# Side-chain substitutions in a minibinder against the histidine kinase CheA

Target, a CheA sequence from the Patescibacteria group: MVKVDLSGYKNLYLQTAKEYLNKLSVSLDELSRDVSNKEALNNLHIASHSLKSQSQVMNYENVVEICLDIENVSSNALQGVIQLNNDAILNIQKEAGKLREMLKQVQHDN

Starting minibinder, 93 residues: MTPKEKVLEELKKEVKKIRSSLSPEKKEQLDKLVDELVEEAKEEGLTKEELYDKGEGFIPIFFPDLSEEIEDIAVEFFLELVERREEEEKKKQ

Computed backbone of the complex, before any changes:
Amino acid sequence: MVKVDLSGYKNLYLQTAKEYLNKLSVSLDELSRDVSNKEALNNLHIASHSLKSQSQVMNYENVVEICLDIENVSSNALQGVIQLNNDAILNIQKEAGKLREMLKQVQHDN
Amino acid sequence: MTPKEKVLEELKKEVKKIRSSLSPEKKEQLDKLVDELVEEAKEEGLTKEELYDKGEGFIPIFFPDLSEEIEDIAVEFFLELVERREEEEKKKQ
Repeated sequence: MVKVDLSGYKNLYLQTAKEYLNKLSVSLDELSRDVSNKEALNNLHIASHSLKSQSQVMNYENVVEICLDIENVSSNALQGVIQLNNDAILNIQKEAGKLREMLKQVQHDN
Repeated sequence: MTPKEKVLEELKKEVKKIRSSLSPEKKEQLDKLVDELVEEAKEEGLTKEELYDKGEGFIPIFFPDLSEEIEDIAVEFFLELVERREEEEKKKQ
């Protein structure tokens, strides 16, 4: 076997993925109170990028797809390409809820 | 050394300190990962982009609390380590 054995990293992945999901949730809560909060927007971008990247290496493509959406929206908002509003924040919060359910499924898949 | 080079050197020292602070179990797991990636690169070839993508994924798995700036340097250091070890293995053949 030459390729990296990913099964050995699943538990560490889940620990850190839950940390990034919590950071996403905190940032989204801050944005729901002040959609113009640039620090919260930057933290949302960082957490979504990191969760996407670790999920890519673990081949959890359903998680990657949602994180990529959040990463793209947050990146475009930081660059001034789009302007966030409260409806956009609500949509991203729904996506974060989907991520939480997907991580529960990963944890139960042995 | 320029001021920019001094800042980069200080950040690399921070990455080495963070790596050395890992528990023995995490150090062994990280070393095993590097060895497995070197073997994959030798057997199947990895592009620089593919190796970078792997580093971007594994670094946050091992180090979830790094600042973005430190994480970027950790990923670059990871790439350099894998590439250097791969080159050393080729010279022994």

The site on CheA began with an N-terminal loop, Val2 to Asp5, and continued along a helical face carrying Leu6, Gly8, Tyr9, Leu12, Tyr13, Thr16, Glu19, Tyr20 and Lys23. A second helical stretch added His49, Ser50, Ser53, Gln54, Val57 and Met58. Every structure and binding outcome here came from computation, with no experimental measurement behind it.

## 1. Phe58Glu

The thing to know about Phe58Glu is that it greatly weakened the predicted interaction with the target. Phe58, in the binder's third helix, had rested against target Tyr9 and Val57, whereas the glutamate variant could not be placed reliably. A carboxylate is costly to strip of water, which probably made it a poor match for these hydrophobic neighbors. The starting design remained the current lead.

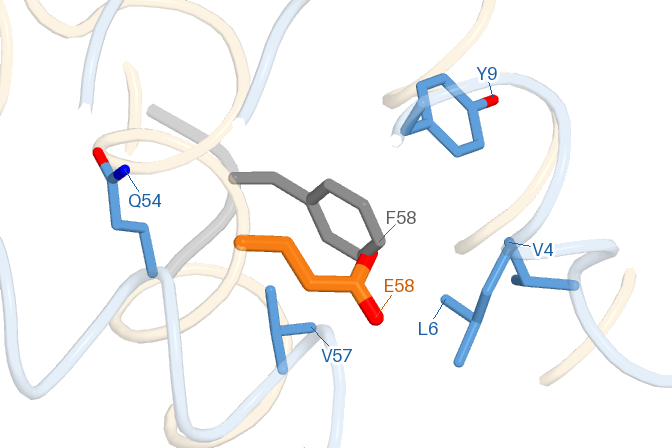
Phe58Glu laid onto the earlier pose near target Val4, Leu6, Tyr9, Gln54 and Val57, with the old side chain gray, the new one orange and target residues blue. Throughout, dashed lines are the polar contacts of just the one model drawn; only those that persist from model to model count as bonds in the text.

## 2. Glu40Gly

Following Glu40Gly, the binder was predicted to bind far more weakly. Glu40, in its second helix, had only grazed target Val2, Lys3 and Val4, yet no dependable binding mode survived its removal. Such light contacts hardly explain the loss, though glycine may have destabilized the helix. Glu40 was retained.

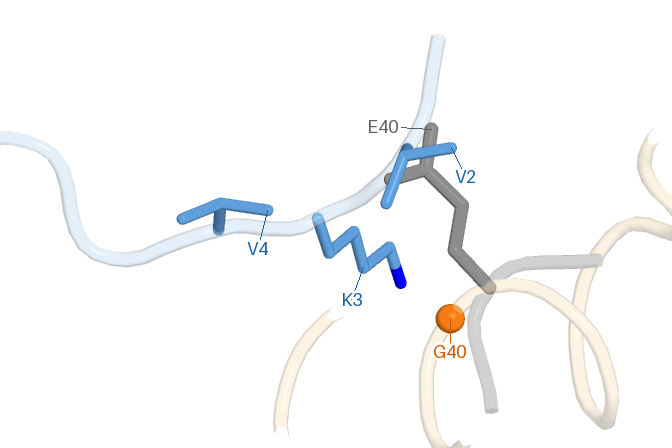
Glu40Gly beside target Val2, Lys3 and Val4.

## 3. Asp65Leu

Once Asp65Leu went in, the current lead was outperformed in predicted binding. Asp65, in the binder loop after the third helix, had formed a salt bridge with target Lys23 but also sat near the like charge of target Glu19. Leucine instead lay against Tyr20 and Lys23, and its backbone hydrogen-bonded to Tyr20. Next door, binder Pro64 lost its packing on Tyr20 and its backbone hydrogen bonds to Tyr20 and Lys23.

Relief of repulsion and new nonpolar contact apparently outweighed the salt bridge. It helps to remember that lysine offers a hydrocarbon stem as well as a charge. This variant became the current lead.

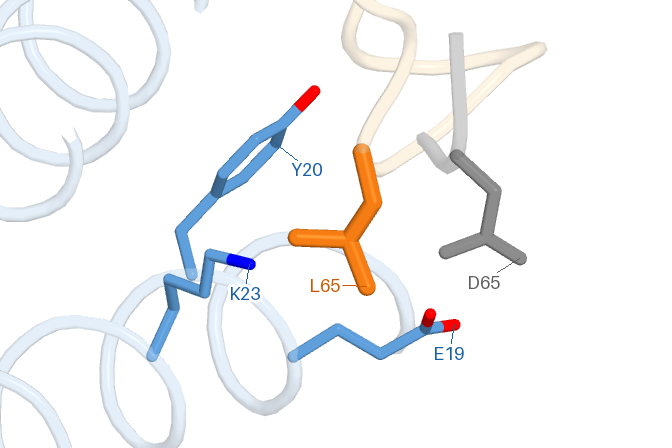
Asp65Leu with target Glu19, Tyr20 and Lys23.

## 4. Pro60Ala

The Pro60Ala substitution enhanced predicted affinity for the target. In the binder's third helix, proline had leaned on target Tyr20. Alanine kept the backbone hydrogen bond to that residue but packed against target Ser50 and Gln54.

Elsewhere, binder Gln29 and Lys54 picked up contacts with target Tyr9 and Val57, respectively, and binder Glu40 hydrogen-bonded to the backbone of target Val4. Binder Lys26 and Glu44 let go of target Leu12 and Met1, and binder Leu33 lost its backbone hydrogen bond to Tyr9. Such scattered changes suggest that removing the proline let the binder settle differently. Ala60 was carried forward.

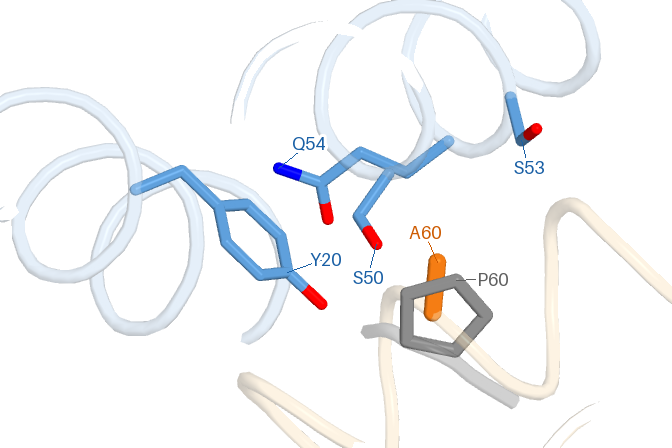
Pro60Ala among target Tyr20, Ser50, Ser53 and Gln54.

## 5. Pro64Gly

Modelled binding under Pro64Gly was severely impaired. In the current lead, this loop proline touched target Thr16, Glu19 and Tyr20, while the glycine variant gave no convincing complex. Glycine removes both the ring's surface and its restraint on the backbone, and either could have mattered. The substitution was dropped.

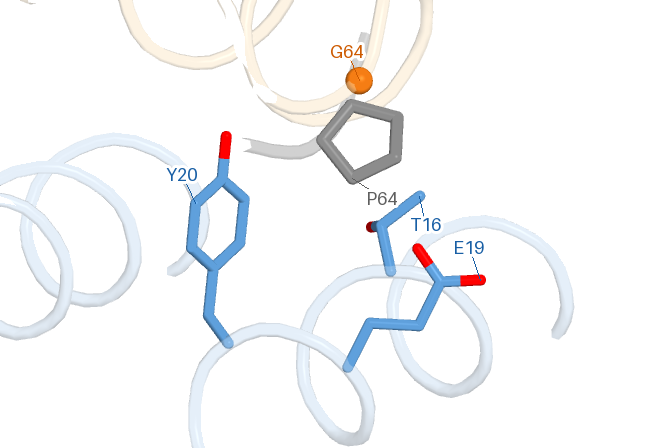
Pro64Gly opposite target Thr16, Glu19 and Tyr20.

## 6. Leu33Phe/Ile61Met

Going by the prediction, Leu33Phe/Ile61Met left the binder holding the target much less tightly. Leu33, in the second helix, had contacted target Val4 and Tyr9, while Ile61, in the third, nestled among target Leu12, Tyr13, Gln54 and Met58. With both replaced, the binder's position became uncertain. The new residues were still hydrophobic, which points to a problem of shape, but neither could be blamed individually. Neither was kept.

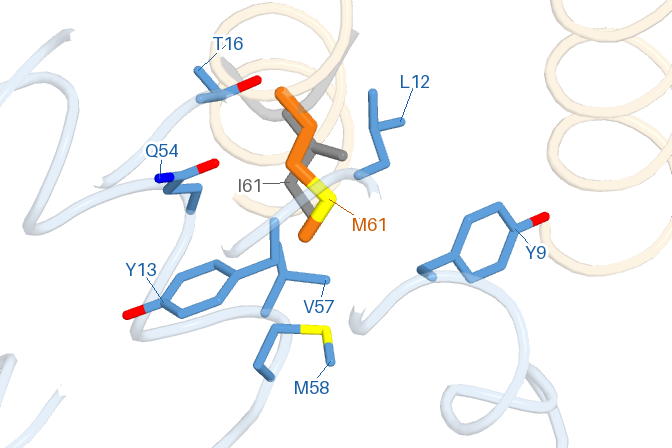
Ile61Met surrounded by target Tyr9, Leu12, Tyr13, Thr16, Gln54, Val57 and Met58.

## 7. Glu40Ser

The main point about Glu40Ser is that it sharply weakened the computed interaction. By this stage binder Glu40 lay along target Lys3 and hydrogen-bonded to the backbone of Val4. The serine variant had no well-defined placement. Serine is shorter and less favorable in a helix, so lost reach and a less stable helix were both plausible causes. The current lead stood.

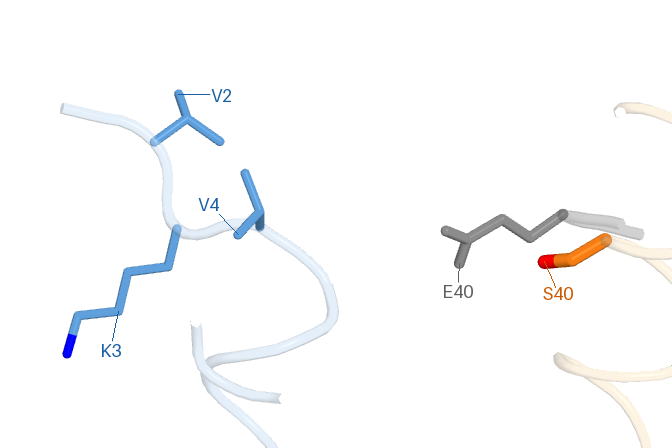
Glu40Ser next to target Val2, Lys3 and Val4.

## 8. Leu33Val

Following Leu33Val, the binder was expected to bind more weakly. Leucine had spanned target Val4 and Tyr9, but valine reached only Tyr9. Binder Gln29 and Glu44 also lost their packing on target Tyr9 and Lys3, respectively, and the hydrogen bond from binder Glu40 to Val4 disappeared. The shorter side chain seemingly loosened the hold on the target's N-terminal loop, and Leu33 stayed.

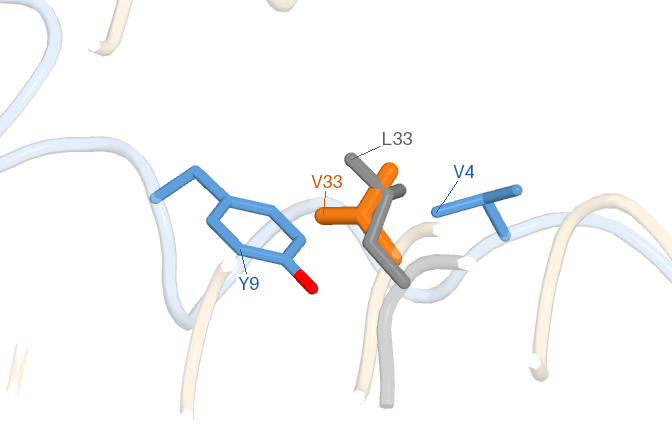
Leu33Val with target Val4 and Tyr9.

## 9. Gln29Leu/Phe58Trp

With Gln29Leu/Phe58Trp in place, the current lead was surpassed as a predicted binder. In the second helix, Leu29 kept glutamine's contact with target Tyr9 but gave up its hydrogen bond to the backbone of target Gly8. Trp58 still covered target Tyr9 and Val57 and extended to Val4 and Leu6.

Binder Leu33 regained its backbone hydrogen bond to Tyr9, and binder Ala60 exchanged packing on target Gln54 for Tyr20. Binder Glu44 lost contact with target Lys3, and binder Glu71 lost a hydrogen bond to target His49. The larger indole may have filled the hydrophobic patch better, although neither substitution was tested alone. Both were carried forward.

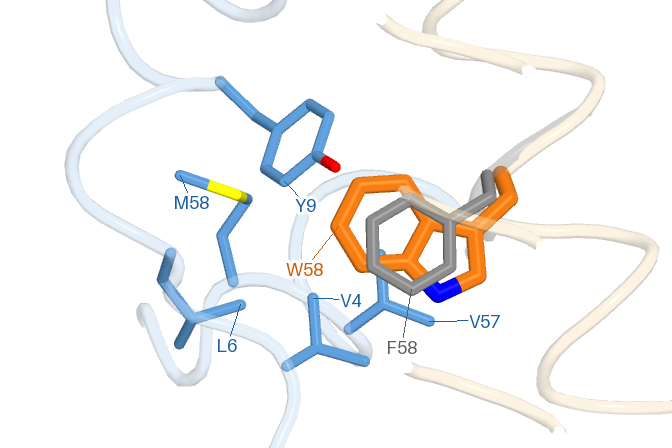
Phe58Trp against target Val4, Leu6, Tyr9, Val57 and Met58.

## 10. Pro64Gly

The Pro64Gly substitution, now made in the updated lead, reduced predicted affinity. This time the complex could be modelled. The glycine backbone hydrogen-bonded to target Tyr20, but proline's packing on Thr16, Glu19 and Tyr20 was gone. The hydrogen bond seemed insufficient compensation for the ring, and Pro64 remained.

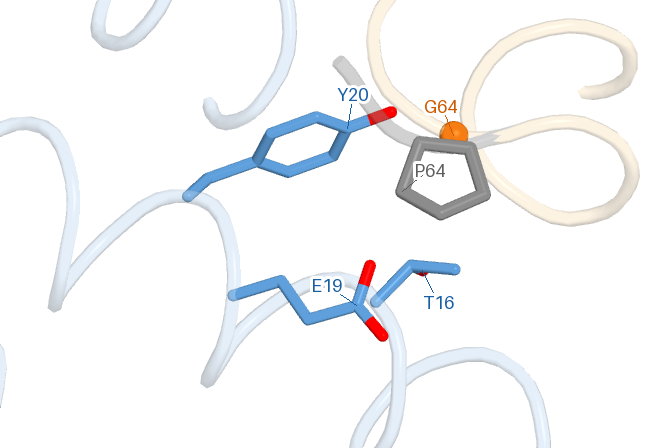
Pro64Gly near target Thr16, Glu19 and Tyr20.

## 11. Pro64Ile

Predicted binding under Pro64Ile was badly impaired. Where proline had met target Thr16, Glu19 and Tyr20, isoleucine yielded no trustworthy arrangement. Taken with the glycine variants, this suggested that nonpolar bulk was not enough, and that the binder loop depended on proline's compact shape or backbone geometry. The variant was set aside.

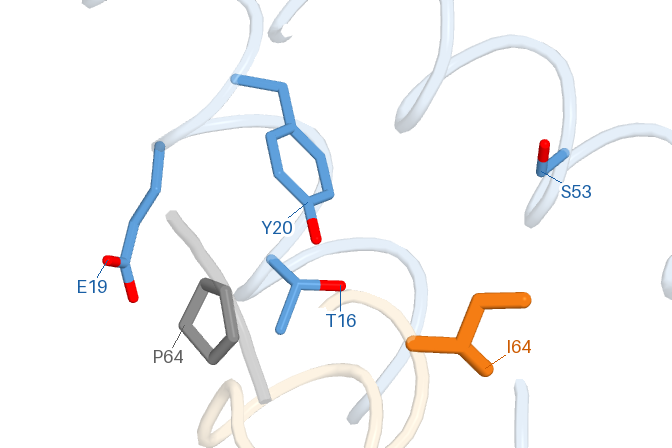
Pro64Ile laid onto the earlier pose, with target Thr16, Glu19, Tyr20 and Ser53.

## 12. Leu8Lys/Pro64Gly

As modelled, Leu8Lys/Pro64Gly left the binder attached less tightly. Position 8, in the binder's first helix, made no consistent target contact as either residue. Gly64 again traded proline's packing for a backbone hydrogen bond to target Tyr20, and binder Ala60 came away from target Ser50. The result resembled Pro64Gly alone in the same lead, so the glycine could plausibly account for it. Both substitutions were discarded.

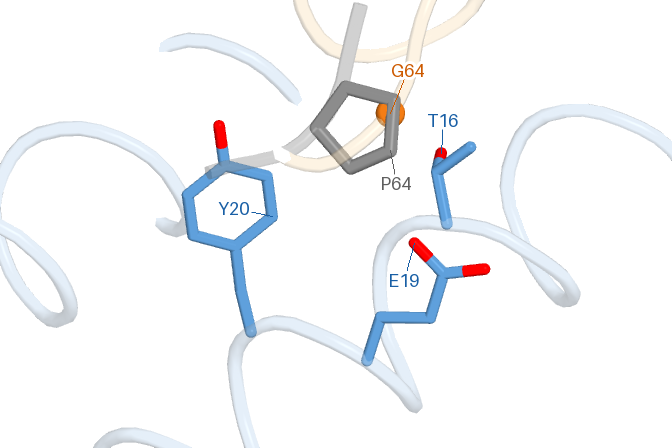
The Pro64Gly part of this variant, with target Thr16, Glu19 and Tyr20.

## 13. Gly57Leu

When Gly57Leu was introduced, the current lead remained by far the better predicted binder. Gly57, in the third helix, had just brushed target Ser53, Gln54 and Val57, and with leucine there the binder found no reliable fit. Light contact at a glycine does not always mean spare room: the helices probably approached too closely to admit a leucine.

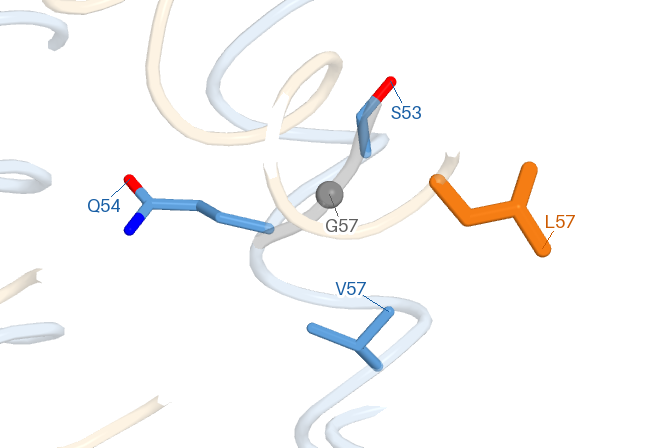
Gly57Leu laid onto the earlier pose, facing target Ser53, Gln54 and Val57.

## 14. Leu33Val/Pro64Gly

The Leu33Val/Pro64Gly pair greatly reduced computed affinity. Val33 still touched target Tyr9 but lost the backbone hydrogen bond to it, along with the Val4 contact, and Gly64 only skimmed target Thr16 and Tyr20. Binder Ile61 gained contact with target Val57, while binder Glu36 lost a hydrogen bond to Tyr9. The setback was larger than for Pro64Gly alone in this lead, consistent with damage accumulating at both ends of the interface. The pair was not kept.

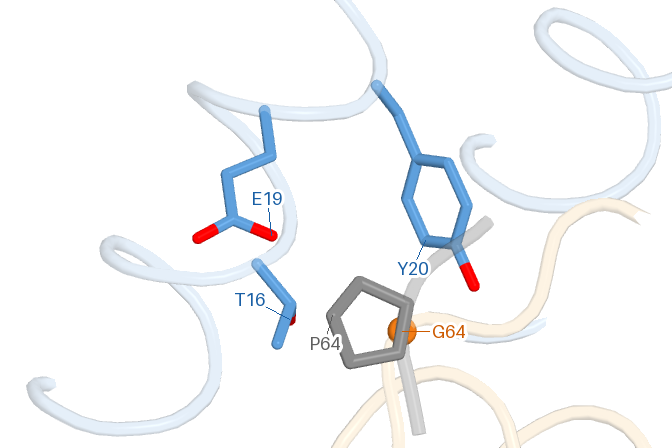
The Pro64Gly site of the pair, beside target Thr16, Glu19 and Tyr20.

## 15. Glu40Asp

Binding under Glu40Asp was predicted to be impaired. In this lead's model, binder Glu40 made only glancing contact with target Val2, Lys3 and Val4. Aspartate packed against Lys3, but binder Lys54 lost its contact with target Val57. Keeping the charge was evidently not enough. Like glycine and serine, aspartate forms helices less readily than glutamate, which could explain all three results. Glu40 stayed.

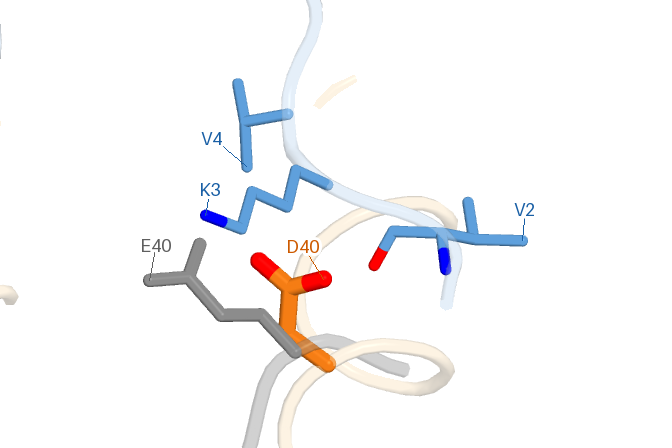
Glu40Asp alongside target Val2, Lys3 and Val4.

## 16. Arg19Tyr

By the prediction, Arg19Tyr left the binder gripping the target more tightly. Neither arginine nor tyrosine at this position in the binder's first helix made persistent contact with CheA, so the contacts do not explain the gain. The substitution was kept.

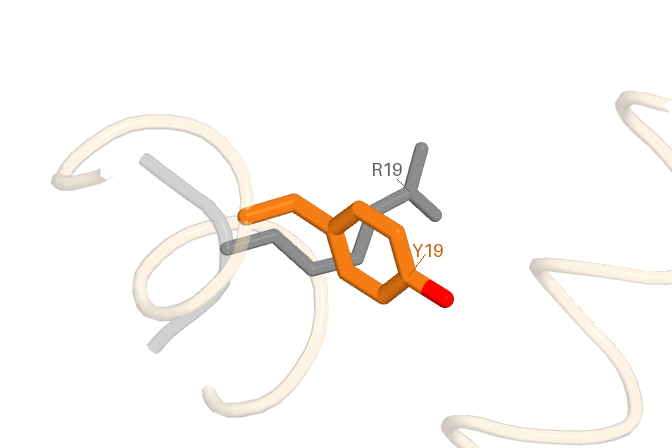
Arg19Tyr on the binder, with no target residue close enough to be drawn.

## The overall best design and what the predictions favored

The best design carried Arg19Tyr/Gln29Leu/Phe58Trp/Pro60Ala/Asp65Leu. Its interface was modelled with confidence, and its predicted binding was far better than that of the starting design.

Final sequence: MTPKEKVLEELKKEVKKIYSSLSPEKKELLDKLVDELVEEAKEEGLTKEELYDKGEGWIAIFFPLLSEEIEDIAVEFFLELVERREEEEKKKQ

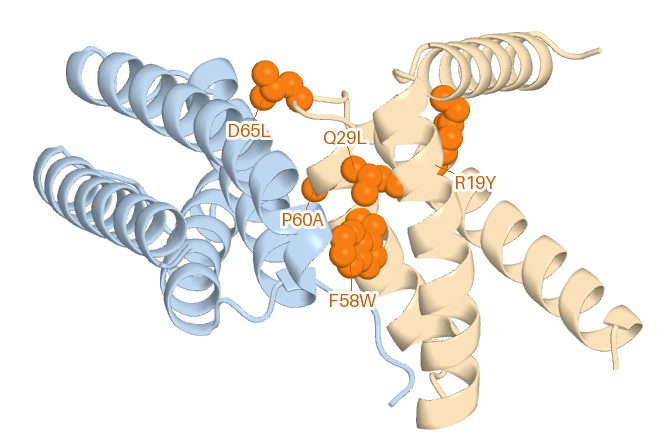
The whole final complex, with the target pale blue, the binder pale orange and side chains that differ from the start as orange spheres.

The predictions favored a closely fitted hydrophobic center. Binder Leu29, Leu33, Trp58 and Phe62 gathered around target Tyr9, with Leu33 and Trp58 also reaching Val4, while binder Ile61 bridged the target's two helical stretches. Position 58 did best as a large aromatic, though tryptophan was only tested together with Leu29, and position 33 did best with leucine's reach.

Around that center, the models preferred small residues at binder positions 57 and 60, and a full-length glutamate at 40 beside the target's N-terminal loop. Near target Glu19, Tyr20 and Lys23, they favored a rigid proline at binder position 64 followed by leucine in place of aspartate. They argued against a negative charge at 58, bulk at 57, shorter side chains at 33 or 40, the Leu33Phe/Ile61Met combination, and exchanging Pro64 for either glycine or isoleucine.